User: The target is the enamine deaminase RidA from Paenibacillaceae: MKEYIKSGLPLAYSDAVIIDKTIFVAGQGPDNLDVAFEDQIGQTIKNLEKVLLKVEASLKDVVKVTVILNYEKITPQMLEEVYKDYFTEPYPARTVFNSDIGFNIQIDAIAVKS

The starting antibody Fv, numbered sequentially along each chain, is: VH: QVQLQESGPGLVKPSETLSLTCTVSGGSVTYNSAEAGWIRQPPGKGLEWIGSIDYSGSTDYNPSLKSRVTISVDTSKNQFSLKMNSMTAADTAVYYCARSQGPGNPRAAYLYKNAFAYWGQGTLVTVSS VL: QSALTQPPSVSGAPGQRVAISCTGSSANIGDDYVVHWYQQLPRTAPKLLIYGYDKRPSGVPDRFSGSQSGTSASLVITGLQPEDEADYFCQSYDDSLGRIVFGTGTKVTVL

This is the structural model for those sequences.
Amino acid sequence: MKEYIKSGLPLAYSDAVIIDKTIFVAGQGPDNLDVAFEDQIGQTIKNLEKVLLKVEASLKDVVKVTVILNYEKITPQMLEEVYKDYFTEPYPARTVFNSDIGFNIQIDAIAVKS
Amino acid sequence: QVQLQESGPGLVKPSETLSLTCTVSGGSVTYNSAEAGWIRQPPGKGLEWIGSIDYSGSTDYNPSLKSRVTISVDTSKNQFSLKMNSMTAADTAVYYCARSQGPGNPRAAYLYKNAFAYWGQGTLVTVSS
Amino acid sequence: QSALTQPPSVSGAPGQRVAISCTGSSANIGDDYVVHWYQQLPRTAPKLLIYGYDKRPSGVPDRFSGSQSGTSASLVITGLQPEDEADYFCQSYDDSLGRIVFGTGTKVTVL
């Protein structure tokens, strides 16, 4: 059983796709590149959380994240310092890599409902 | 804090070229999906968009002004500029530089499209002999 | 002939509700467009007040709200305050004119 959660805008992607208990969340980014890099990380994680709430899930249900950073702007150390305020044990599996994506950070996630 | 400041002459003779510069501090003059623009306001009147320039250097001009307007960006100085040829008394106005918010995701880019989140204080340009 | 038409003025007493219309066309208001609103206090630069029809930037009080219906947009101020006395402009992109357009402007007077 597949369920597609619309973005609510005329954009060619779903905010999330649900297959049974598994939730695939589209890549999220900060709203504003003119704020401090730490705030951009926080905005990105909050946007991920907002999508999860639409499907009655939370950051606690996340089992895998992929984080894309522009390392010239946001280092893995800066990510870690903010990320730990939002994710608690048991931590999801995490991949982080560097790419010039035209903005500073993107996070997608896979969550599983209990 | 992103701040914008216009600089240039306040008085221009008829038929001469207006040249204004906008200096951006506390942020970049452009980046992906952010646009820099010029808007003017004749005394006691409404706002008129002159034109914009994006991160790629692509310009978009008000068609009624396009033949005499050039907007450019100098990323090394974090500045963008307006040149307007053949000035007349009808061009007397307060000239504002402005920049859109730099969005970091497609949703923000769509919702903020053409929105000017940051404005200079404005500079009065009078066209008089 | 302006592409986005607003009433020249509206007024209200403190605490009241005022609404400002922005009337456009299928070339500038609807599902494929976004409308922004600016507040311009006397002798100052415009300030972005509402973006994307109904979203508030950080720092804008929730007594300011926006909406869209058909080819019109609306800005509503509830709980009107003396500091809300200003000019208000809507803004969109017009596909037929090929340019960014600002509305004709509305002066809000607080009685």

Model: All structures and binding effects discussed here are computed, not measured.

User: What does heavy N105S do?

Model: Predicted binding is essentially unchanged, so the starting design stays. In CDR-H3, N105 hydrogen-bonds to target D31 and the backbone of G29 and P30. The shorter serine still lies against G29 but keeps only the P30 bond, and heavy G104 loses its backbone bond to P30. A new contact between heavy P106 and target F103 may compensate.

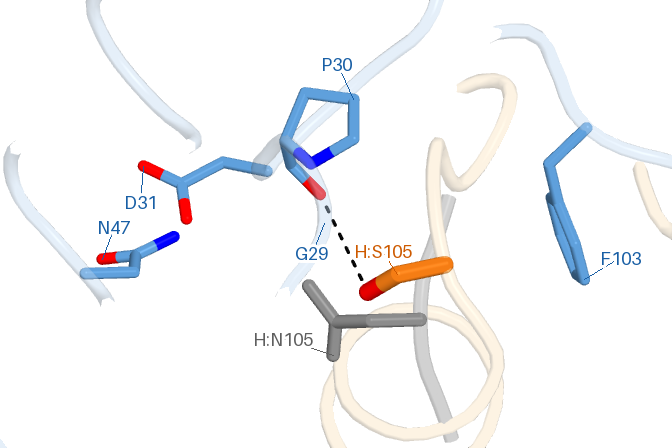
Heavy N105S near target G29, P30, D31 and F103, with the old side chain gray, the new one orange and the target's residues blue. The close-ups each come from a single predicted structure, whose polar contacts are dashed; the discussion ignores those that don't recur across predictions.

User: And heavy T30L with heavy A117S?

Model: This mutant ranks better and becomes the best design so far. Neither position, in CDR-H1 and CDR-H3 respectively, holds a steady contact with the target before or after. Heavy P106 now rests against target Y13, so the effect may be indirect, through loop shape, and neither edit can be credited alone.

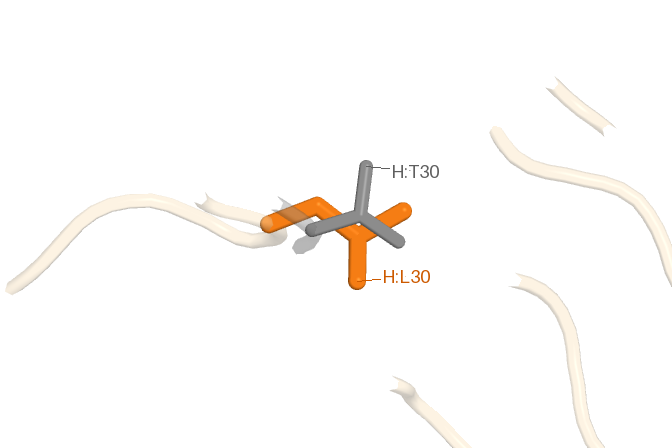
Heavy T30L, with no target residue near enough to draw.

User: What about heavy Y110F?

Model: It scores below the best design so far and is dropped. Both rings lie against target L9 and P10, so the contacts do not explain why removing the hydroxyl from this CDR-H3 residue costs anything.

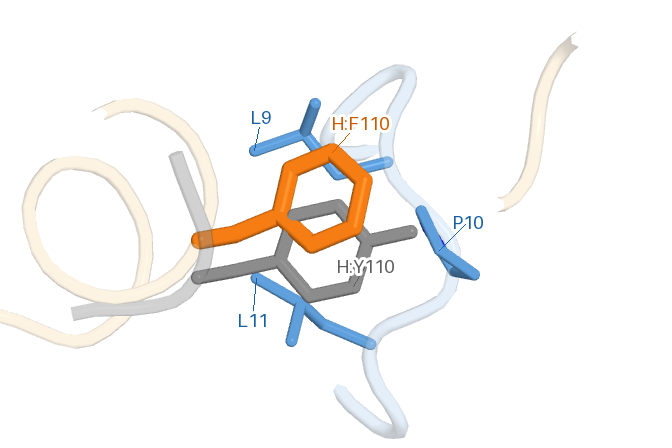
Heavy Y110F beside target L9, P10 and L11.

User: How do heavy S100D, heavy N105F and light D31E fare together?

Model: Predicted binding is greatly reduced, and none is kept. Phenylalanine at heavy 105 touches target G27, Q28, G29, F103 and Q106 but cannot make asparagine's side-chain hydrogen bonds. Backbone bonds from heavy G102 to target D34 and heavy G104 to target P30 also disappear. Heavy D100 loses serine's faint contact with D34 and could be repelled by it, while light E31 only grazes target P10. Lost polar pairing is a plausible cause, though no edit is isolated.

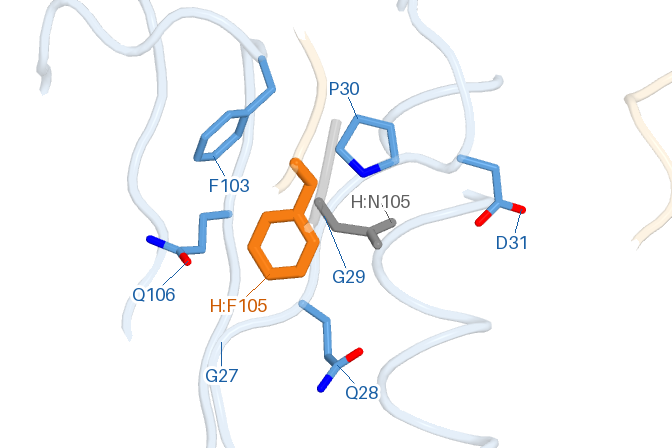
Heavy N105F among target G27, Q28, G29, P30, D31, F103 and Q106.

User: What happens with heavy P103A?

Model: Predicted binding is improved, and the alanine is carried forward. Both residues only brush target P30, D31, L33 and F103, so no new contact accounts for the gain. Removing the proline ring may let this stretch of CDR-H3 settle more comfortably.

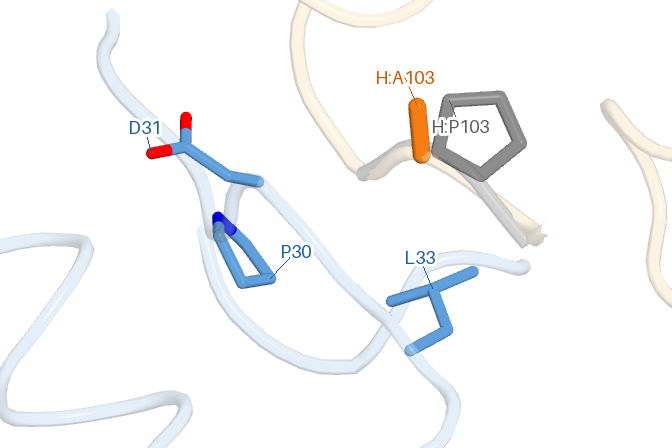
Heavy P103A next to target P30, D31 and L33.

User: Suppose heavy Y110F is paired with light D32E?

Model: The pair ranks level with the best design so far and is not adopted. F110 again lies against target L9 and P10, and the longer glutamate in CDR-L1 just reaches P10. The earlier cost of Y110F does not show, but either the light edit or the new heavy A103 background could be responsible.

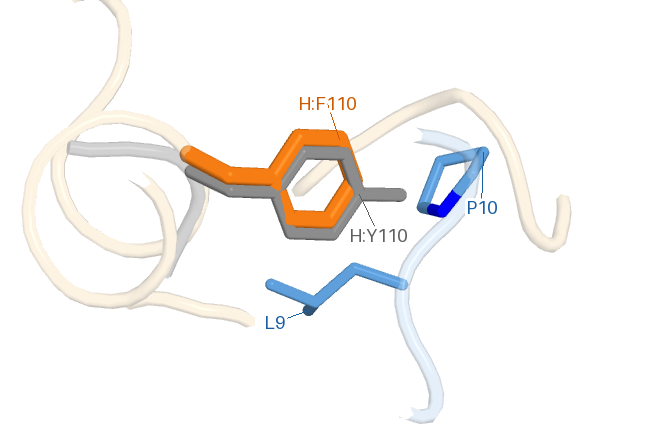
Heavy Y110F with target L9 and P10.

User: What about heavy S33N and heavy G102A?

Model: Predicted binding is about the same, so neither is retained. Heavy A102 preserves glycine's backbone hydrogen bond with target L33, adds nonpolar contact with that leucine, and bonds through its backbone to target D34. Heavy 33 has no lasting target contact as either residue. The methyl seems to fit, without a net gain in this pairing.

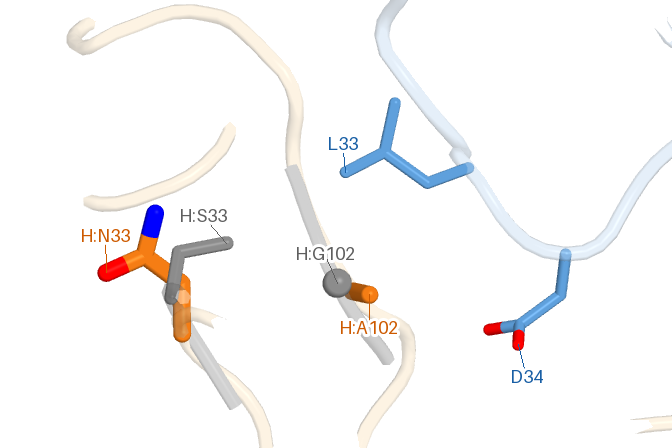
Heavy G102A and S33N, shown with target L33 and D34.

User: And heavy A115S with light D32E?

Model: The ranking hardly moves, and the best design so far stands. Neither heavy 115 in CDR-H3 nor light 32 engages the target steadily in this mutant, which may be why such modest edits are tolerated.

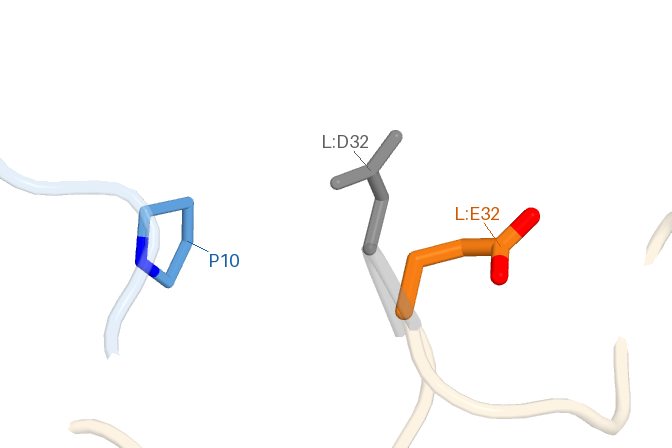
Light D32E near target P10.

User: What does heavy S33Y do?

Model: It ranks worse and is set aside. The tyrosine, like the serine, finds no stable contact, although neighbouring heavy N32 now meets target F103. The contacts leave the loss unexplained; the bulky ring may disturb CDR-H1.

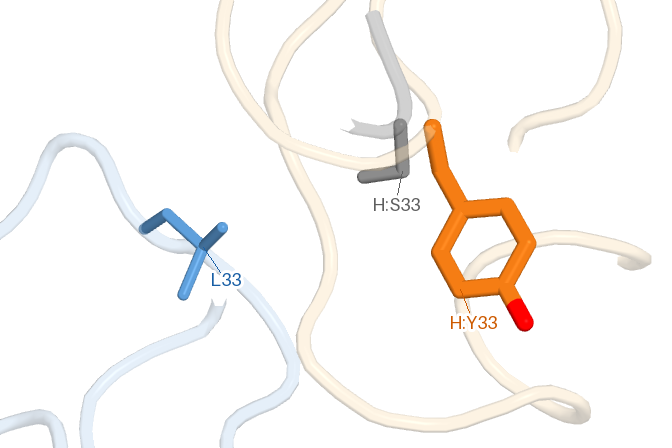
Heavy S33Y near target L33.

User: And light P57A?

Model: Predicted binding is effectively unchanged, and the proline stays. This CDR-L2 position sits away from the target with either side chain.

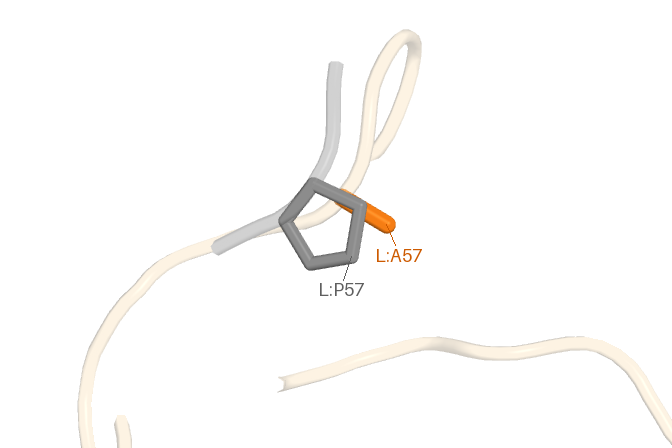
Light P57A, with no target residue within drawing range.

User: What comes of heavy G102A, heavy A103V and light Y33K?

Model: This mutant scores above the best design so far and replaces it. A102 again adds contact with target L33 and a backbone bond to D34. V103 skims the same residues as alanine, and light 33 has no steady contact either way. Heavy L111 gains contact with target L9, while heavy Y31 no longer rests on target D34 and heavy R107 loses a salt bridge to target D15. Closer nonpolar packing may outweigh those losses, but G102A brings no gain alongside heavy S33N, so the credit goes to the combination.

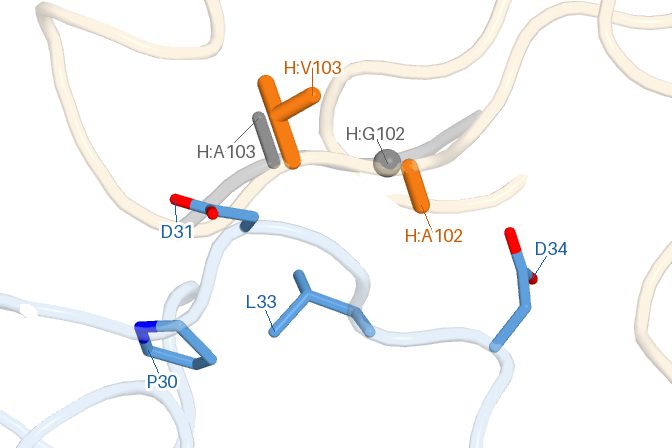
Heavy G102A and A103V beside target P30, D31, L33 and D34.

User: How about heavy Y31F, G104S and Y118N?

Model: The mutant ranks far worse and is discarded. The binder shifts on the target: F31 loses tyrosine's contact with target L33 and its hydrogen bond to target N104, and N118 no longer holds target D34. S104 touches target F103 instead of bonding to the P30 backbone. Bonds from heavy Q101 and N105 to target D31, and from heavy A102 to D34, also go. Several anchors seem to fail together, so no single edit can be blamed.

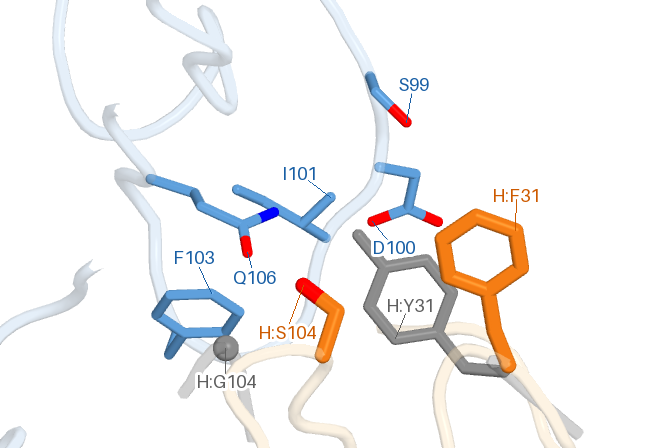
Heavy G104S and Y31F, with the old binder laid onto the new pose, near target S99, D100, I101, F103 and Q106.

User: And heavy S100R, G104A and Y110L?

Model: They score far below the best design so far, which stays. A104 presses against target P30, L33 and F103 but loses glycine's backbone bond to P30. Heavy N105 bonds to P30 through its backbone instead of its side chain and lets go of target G29. L110 retains target L9 but not P10, and R100 only grazes target D34. A methyl at 104 may distort the loop, though the other edits could contribute.

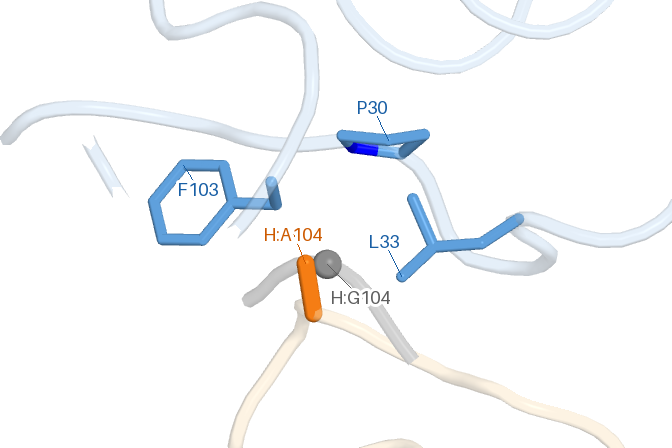
Heavy G104A with target P30, L33 and F103.

User: What about heavy N32H, R99K and R107L?

Model: Predicted binding is reduced, so these are left out. K99 preserves the salt bridge to target D34, and L107 still lies against target L9. However, H32 loses asparagine's hydrogen bond to the backbone of target G102. Heavy Y110 also releases target P10 and heavy L111 releases L9, losses that a new contact between heavy P106 and target L11 apparently does not offset.

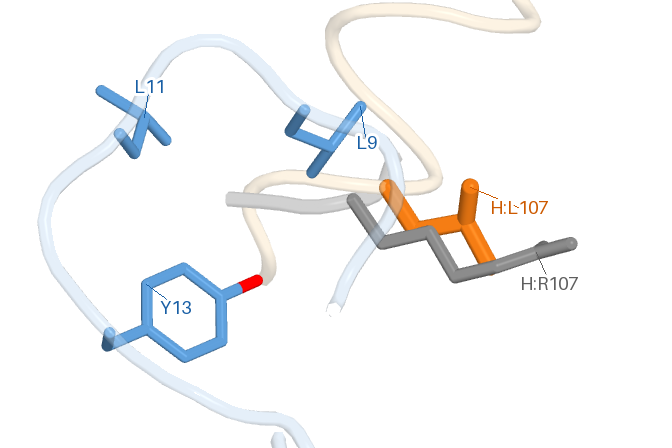
Heavy R107L near target L9, L11 and Y13.

User: What does heavy A102T do?

Model: It ranks far worse, and alanine remains. Threonine keeps alanine's contacts with target L33 and D34 and even adds a side-chain hydrogen bond to D34, so the contacts do not explain the drop. Its branched side chain may strain a spot that accommodates glycine or alanine.

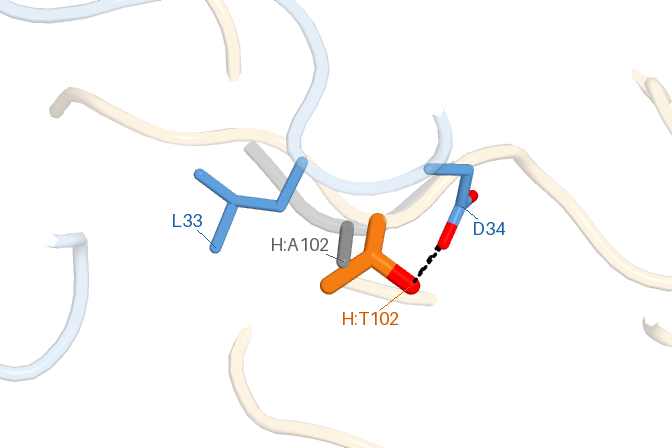
Heavy A102T beside target L33 and D34.

User: And heavy G104N, R107Y and Y110N?

Model: This mutant scores far below the best design so far and is not kept. No reliable bound arrangement is predicted, so its contacts cannot be read. The edits replace the glycine that bonds to target P30 and residues that cover target L9 and P10, perhaps weakening both patches at once.

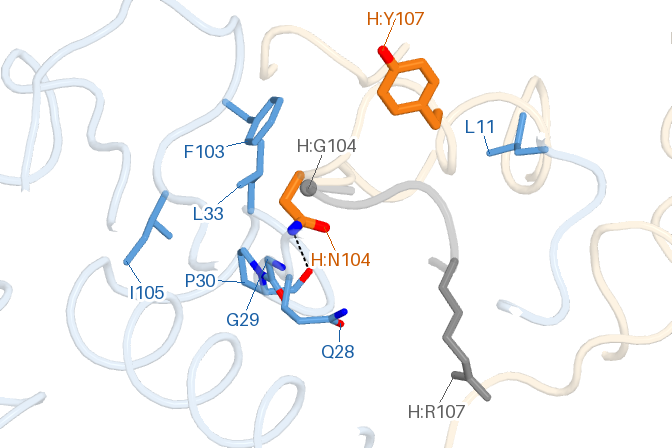
Heavy G104N and R107Y, drawn with target L11, Q28, G29, P30, L33, F103 and I105.

User: Which design is best overall?

Model: The one carrying heavy T30L, G102A, P103V and A117S with light Y33K. It ranks far better than the start, and its interface is predicted with confidence: VH: QVQLQESGPGLVKPSETLSLTCTVSGGSVLYNSAEAGWIRQPPGKGLEWIGSIDYSGSTDYNPSLKSRVTISVDTSKNQFSLKMNSMTAADTAVYYCARSQAVGNPRAAYLYKNAFSYWGQGTLVTVSS VL: QSALTQPPSVSGAPGQRVAISCTGSSANIGDDKVVHWYQQLPRTAPKLLIYGYDKRPSGVPDRFSGSQSGTSASLVITGLQPEDEADYFCQSYDDSLGRIVFGTGTKVTVL

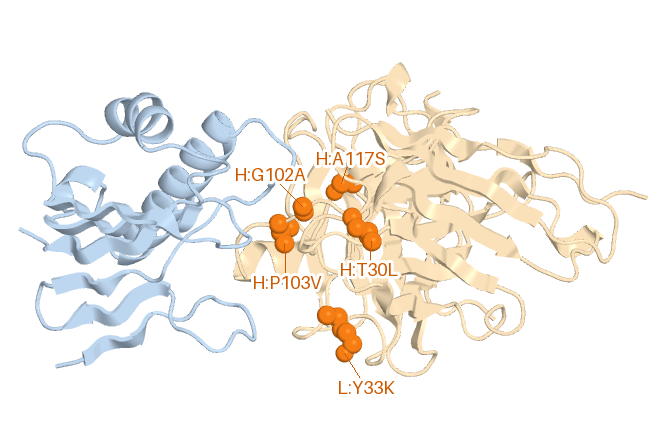
The final complex, with the target pale blue, the binder pale orange and side chains that differ from the start as orange spheres.

User: What does this target want from a binder?

Model: The predictions favor a heavy-chain interface led by CDR-H3 along the target loop from G29 to D34. Target D34 pairs with a positive charge at heavy 99 and the hydroxyl of heavy Y118. Heavy Q101, A102, G104 and N105 supply hydrogen bonds along that loop, many to its backbone. They go with glycine or alanine at heavy 102, alanine or valine rather than proline at 103, and a small polar residue at 105.

Target L9, P10 and Y13 take nonpolar contact from heavy P106, R107, Y110 and L111, with tyrosine the safer choice at 110. In CDR-H1, heavy Y31 and N32 provide hydrogen bonds to target N104 and G102.

The predictions disfavor threonine at heavy 102 and tyrosine at heavy 33. Replacing heavy G104 or putting phenylalanine at heavy 105 also looks risky, although those edits appear only in combinations. Here, preserving the loop's backbone fit seems to matter more than adding contacts.